Refining a minibinder against transmembrane protein 107

The target is transmembrane protein 107 from Saprolegniaceae: MNDVLVPARFVLTMGHLMLTGMAWRSRARNVLAALPPLANVTTSDMAALATASVEAAWVFALLGFAVSLGGLVRGASGCSPIANATQIVAQFVGSLMLSRFLRDELHYIYLWYIVAVVHVPSLALELGCASFGKRVYPR

The starting minibinder is: DKEKKKDDYIINQVLKLQLEYFVDFVEEFAKNYPDDDEAAVIVKAAKAAEAAYDADDADYEKKYADDDEIDEEAVEFADGFKSFVKAQAKKLAQ

This is the structural model for those sequences.
């Protein structure tokens, strides 16, 4: 089972990571989509705050990927079929949300939704796996 | 928009790769529930999604056939990413 699930988890996670990198490049478009059409001082301040917010979400997403991939490579979750399955589904859902975020130039807050739906549960999963037992498998 | 077309192609290639492995995952997991009608429906739905995506992918190739410069750059990037990720995934499976 894990001989199929581990490769799938890696591919899904790396695909999501690639899309997240693309979201960094496109973040100005997602900020602009959230602003009123009239440019003025208030609009400029809103843009600065929105940019800071989307950049913060992106950093949290990267930390989430580090935790998820770390758990796969070194952690107990890579040995658990249920943990692998959960990560596969979560990363695919995140990828689908992110692809829409990019293509439709959605409001920047949707990156926070991806953090909440994918990266926070992934962190919780990895903490749970570490709490119930930790094994290191040299390869 | 040249950059948007490159991004759309790369997104499509990433999702297609992910869906291929997601179908493999669903089939493997469903083997543990051979008499479960819900598991069979999920497998069928996953394969249908893959087939639909392959049809859309063919339509994208038609749409961008005349834009070799954009397609070549995006194709090389997507192929490099797919090759790298598949190779590392294979090593992890060993």
């Amino acid at each position: 089972m894990n001989d199929v699930l581990v490769p799938a988890r890696f591919v899904l996670t790396m695909g999501h990571l690639m899309l997240t990198g693309m979201a960094w490049r496109s973040r100005a478009r997602n900020v602009l989509a959230a602003l009123p059409p009239l440019a003025n001082v208030t609009t400029s301040d809103m843009a600065a705050l929105a940019t800071a917010s989307v950049e913060a979400a992106w950093v949290f997403a990267l930390l989430g990927f580090a935790v998820s991939l770390g758990g796969l490579v070194r952690g107990a979750s890579g040995c658990s079929p249920i943990a692998n399955a959960t990560q596969i589904v979560a990363q695919f859902v995140g990828s689908l949300m992110l692809s829409r975020f990019l293509r439709d130039e959605l409001h920047y807050i949707y990156l926070w939704y991806i953090v909440a739906v994918v990266h926070v549960p992934s962190l919780a999963l990895e903490l749970g796996c570490a709490s119930f037992g930790k094994r290191v498998y040299p390869r | 928009d040249k950059e948007k077309k490159k991004d759309d192609y790369i997104i499509n290639q990433v999702l297609k790769l992910q869906l291929e492995y997601f179908v493999d995952f669903v089939e493997e997991f469903a083997k543990n529930y051979p008499d479960d009608d819900e598991a069979a429906v999920i497998v069928k739905a996953a394969k249908a999604a893959e087939a639909a995506y392959d049809a859309d992918d063919a339509d994208y190739e038609k749409k961008y056939a005349d834009d070799d410069e954009i397609d070549e750059e995006a194709v090389e990037f997507a192929d490099g990413f797919k090759s790298f990720v598949k190779a590392q995934a294979k090593k992890l499976a060993q």

Every structure and binding outcome below comes from prediction, not measurement.

The first variant is K4->H + Q18->E. Binder K4 forms a salt bridge with target E105 and a hydrogen bond to the R103 backbone, while binder Q18 lies against target L12, G15 and F92 and hydrogen-bonds to S95 and the L12 backbone. In this variant, the predicted hold on the target is essentially unchanged. H4 hydrogen-bonds to E105, and E18 trades the L12 backbone bond for one to H16, so similar polar contacts seem to compensate. The starting design remains the incumbent, the design each new variant is built on and compared with.

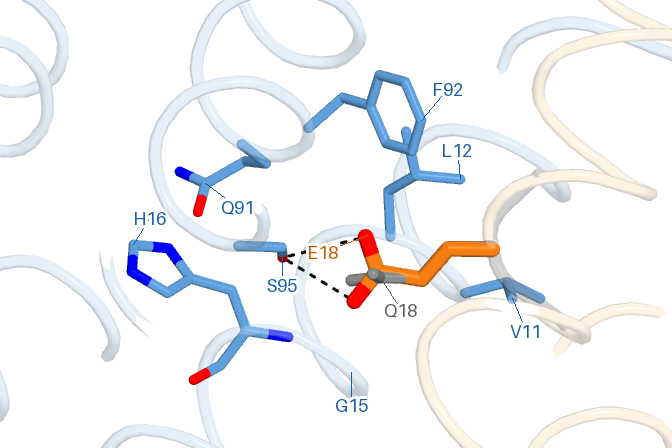
Q18->E amid target L12, G15, H16, F92 and S95, with the old side chain gray, the new one orange and target residues blue. Throughout, dashed lines are the polar contacts of just the one model drawn; some don't hold up in repeat predictions, and the text doesn't count them.

Next comes D1->H + F25->M. Binder D1 has no lasting contact, whereas F25 rests on target L5, A85, I88 and V89. What the pair does, basically, is leave predicted binding as it was. M25 keeps all but V89, suggesting that a flexible hydrophobic chain can stand in for the ring. Neither substitution is kept.

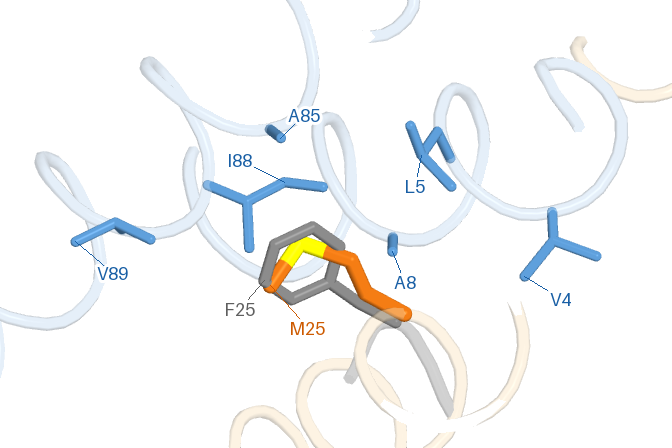
F25->M near target L5, A85, I88 and V89.

In I10->P + Y60->D, the original isoleucine touches target M22 and the tyrosine has no regular partner. Our calculations indicate that the pair strongly disfavors complex formation. P10 still reaches M22, but binder D7 loses its salt bridge to target R25, and binder A89 and A93 leave target P7. Proline lacks the backbone hydrogen a helix needs and may distort the first helix, though D60 could contribute. The incumbent stays.

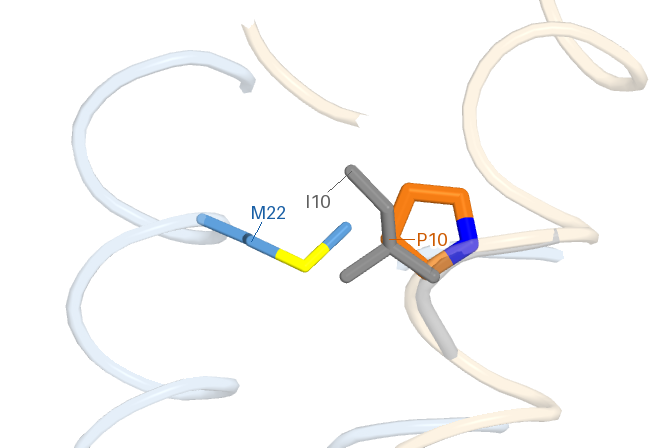
I10->P beside target M22.

Q18->M + F29->I replaces the hydrogen-bonding glutamine and a ring that contacts target M1, L5 and A85. Here's what it does to this binder: it keeps predicted affinity roughly level. M18 fills the same site without hydrogen bonds, and I29 retains only M1. Neither those bonds nor the full reach of the ring appears essential. The variant is set aside.

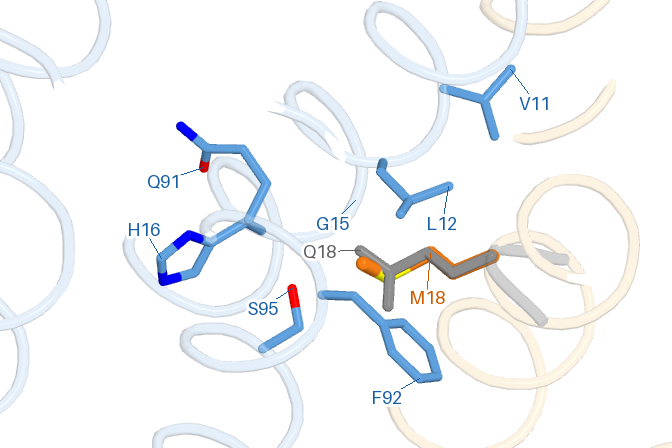
Q18->M amid target L12, G15, F92 and S95.

Y60->E + A93->V alters the unengaged tyrosine and an alanine that sits against target P7. The pair has no appreciable effect on predicted binding. V93 additionally reaches target D3 and V6, with no net benefit, and the incumbent stands. Since position 60 accepts an acid here, proline becomes the likelier cause of the earlier loss.

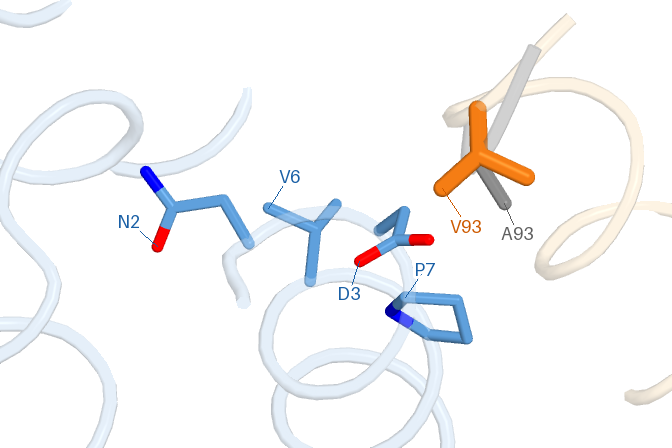
A93->V near target D3, V6 and P7.

N12->Q + E50->L changes an asparagine that grazes target R103 and a glutamate with no persistent contact. In this variant, the predicted hold on the target is stronger. Q12 still only grazes R103 and L50 finds no partner, so contacts do not explain the gain. Both residues favor helices and might steady the binder's fold. This variant becomes the incumbent.

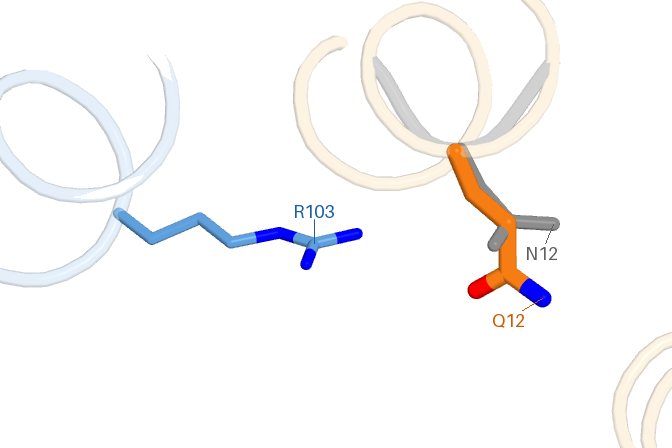
N12->Q beside target R103.

Y21->K + F25->L exchanges two rings: Y21 covers target P7, A8 and V11, and F25 covers target L5, A85, I88 and V89. What this does, basically, is reduce predicted binding. K21 keeps the tyrosine's partners and adds L12, while L25 shifts toward V4 and A8, leaving A85 and V89. A charge on a nonpolar patch and a shorter reach at position 25 are both plausible costs. The pair is dropped.

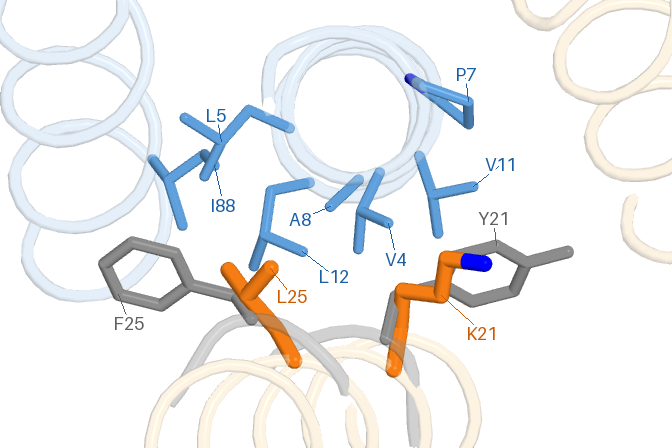
Y21->K + F25->L near target L5, P7, A8, V11 and I88.

In V14->H + F29->Y, the valine starts out against target G15 and L19, and the phenylalanine against target M1, L5 and A85. Our calculations indicate that the pair heavily disfavors complex formation. H14 contacts M18 instead, and Y29 merely brushes M1. Histidine may be too bulky for the snug site over G15, or the added hydroxyl may suit the nonpolar patch poorly. The incumbent is retained.

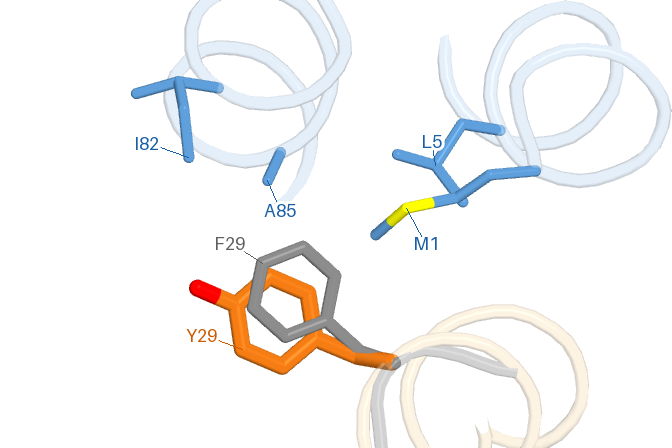
F29->Y near target M1, L5, I82 and A85.

Y21->N + Q88->G removes the ring over target P7, A8 and V11, and a glutamine that leans on target F10. Here's what it does: it lowers predicted affinity. N21 gains L12 but loses P7, and G88 hardly reaches F10. Both losing variants at position 21 replace the ring with a polar chain, although glycine may also loosen the third helix. Neither change is kept.

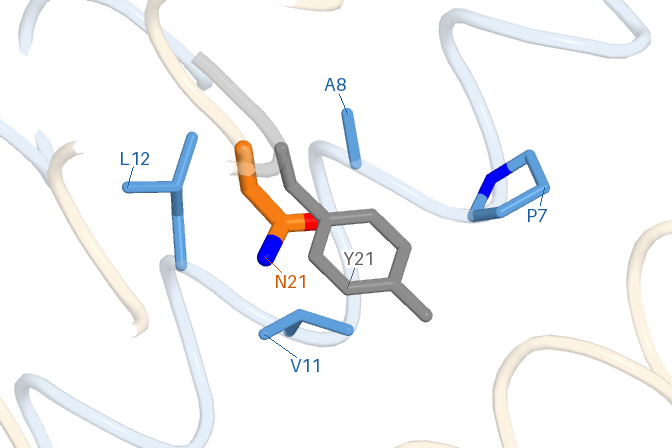
Y21->N near target P7, A8, V11 and L12.

I10->V + L17->H changes residues that touch target M22 and V11, respectively. The pair has little effect on predicted binding. Both contacts survive, suggesting that these positions allow some latitude in size or polarity. The incumbent stays.

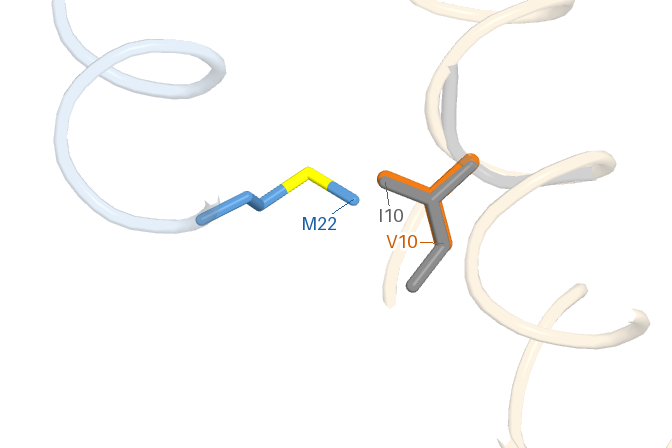
I10->V beside target M22.

K4->N + Y21->F alters the lysine that pairs with target E105 and the tyrosine over target P7, A8 and V11. In this variant, the predicted hold is much as before. N4 hydrogen-bonds to target R29 instead, and F21 keeps the tyrosine's contacts, so the ring probably matters more than its hydroxyl. The pair is not adopted.

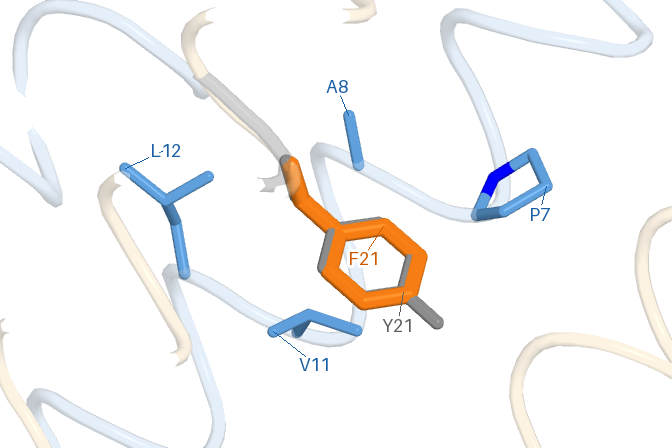
Y21->F near target P7, A8 and V11.

V14->T + E27->K involves the valine against target G15 and L19, and a glutamate without a stable partner. What it does, basically, is boost predicted binding. T14, shaped much like valine, keeps both contacts, and K27 does not engage the target. Nearby, binder F29 moves from target M1 to I82, and binder Y33 picks up M1. Subtle reseating may help, but neither substitution can be credited alone. This variant is the new incumbent.

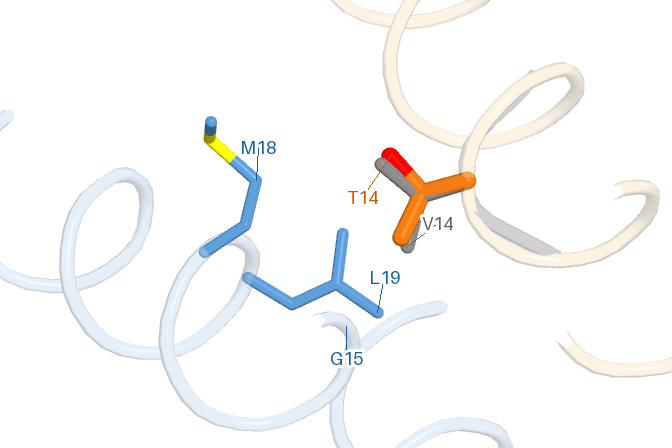
V14->T near target G15, M18 and L19.

I10->Y + Y53->W enlarges the binder residue on target M22 and the one on target F92 and L96. Our calculations indicate that the pair is neutral toward complex formation. Both rings keep those partners, so there seems to be room for bulk but no reward for it. The incumbent stands.

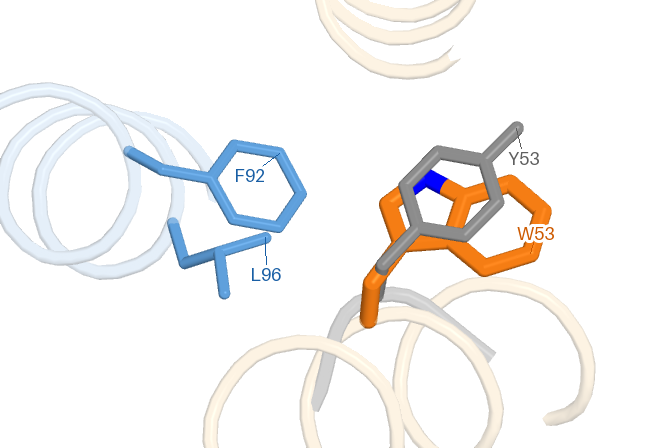
Y53->W beside target F92 and L96.

In D24->N + Y33->F, the aspartate only skims target V4, while the tyrosine, in a binder loop, nestles among target M1, P81, I82 and R139. Here's what the pair does: it sharply lowers predicted affinity. N24 still skims V4, but F33 disengages, binder D36 loses its salt bridge to target R139, and binder E38 leaves target I82. The hydroxyl may help position this loop, though the lost charge at position 24 could also matter. The variant is discarded.

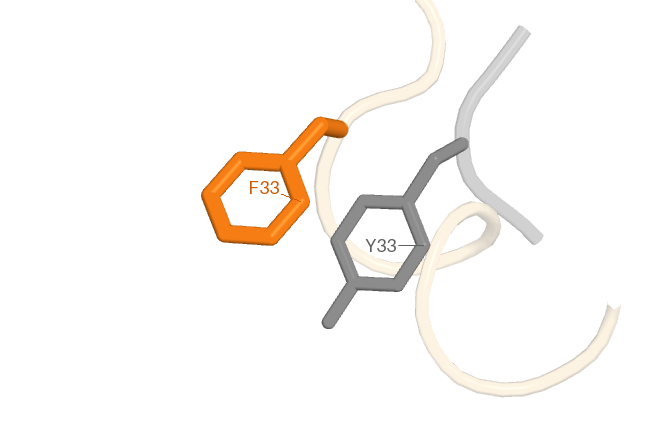
Y33->F, with the old binder overlaid on the new pose and no target residue near enough to draw.

K4->S + D59->N removes two charges: K4 pairs with target E105 and hydrogen-bonds to the L102 and R103 backbone, and D59 pairs with target R100. This has no clear effect on predicted binding. Both new residues lose contact, and binder D56 also releases R100. These salt bridges may add little because water competes for the charges. The incumbent remains.

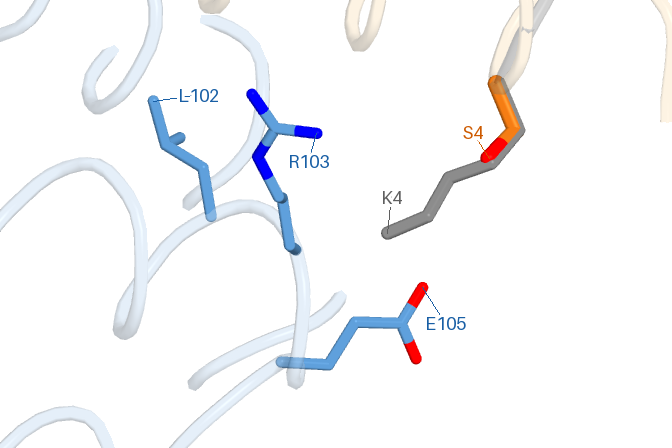
K4->S near target L102, R103 and E105.

Q12->M + F25->M replaces a glutamine that now hydrogen-bonds to target R103, and the ring on target L5, A85, I88 and V89. In this variant, the predicted hold is effectively the same. Binder M12 loses contact and M25 again gives up only V89, so the hydrogen bond looks dispensable. Neither substitution is carried forward.

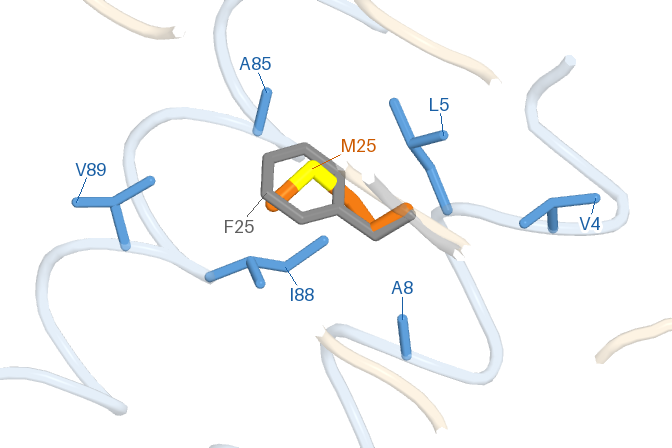
F25->M near target L5, A85, I88 and V89.

The best design overall carries N12->Q + V14->T + E27->K + E50->L. It has a confidently modelled interface and is predicted to bind far better than the start: DKEKKKDDYIIQQTLKLQLEYFVDFVKEFAKNYPDDDEAAVIVKAAKAALAAYDADDADYEKKYADDDEIDEEAVEFADGFKSFVKAQAKKLAQ

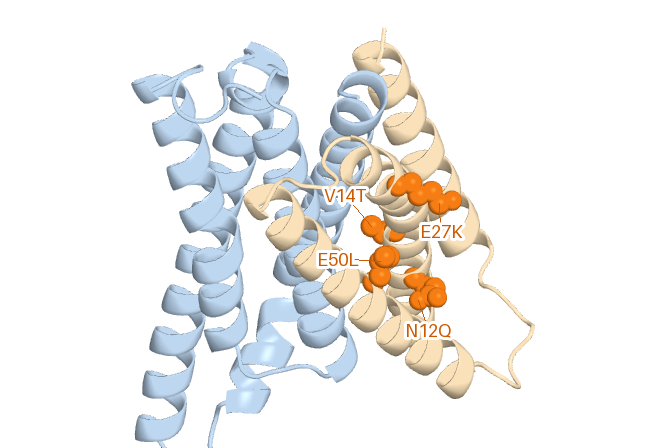
The final complex, with the target pale blue, the binder pale orange and the side chains that differ from the start as orange spheres.

The predictions favor a largely hydrophobic face on the binder's first helix. They favor an aromatic ring at position 21 over target P7, A8 and V11, phenylalanine or methionine at 25 against target L5, A85 and I88, and a compact threonine or valine at 14 over target G15 and L19. Position 29 accepts phenylalanine or isoleucine, 18 accepts glutamine, glutamate or methionine, and tyrosine is preferred at 33, near target I82 and R139. Binder I11, F22, F77, F81 and V85 supply further nonpolar contacts but remain untested.

The salt bridges from binder positions 4 and 59 appear optional. The predictions argue against proline in the first helix, lysine or asparagine at 21, histidine at 14 with tyrosine at 29, and phenylalanine at 33 with asparagine at 24. Because every variant changes two residues, these preferences remain inferences.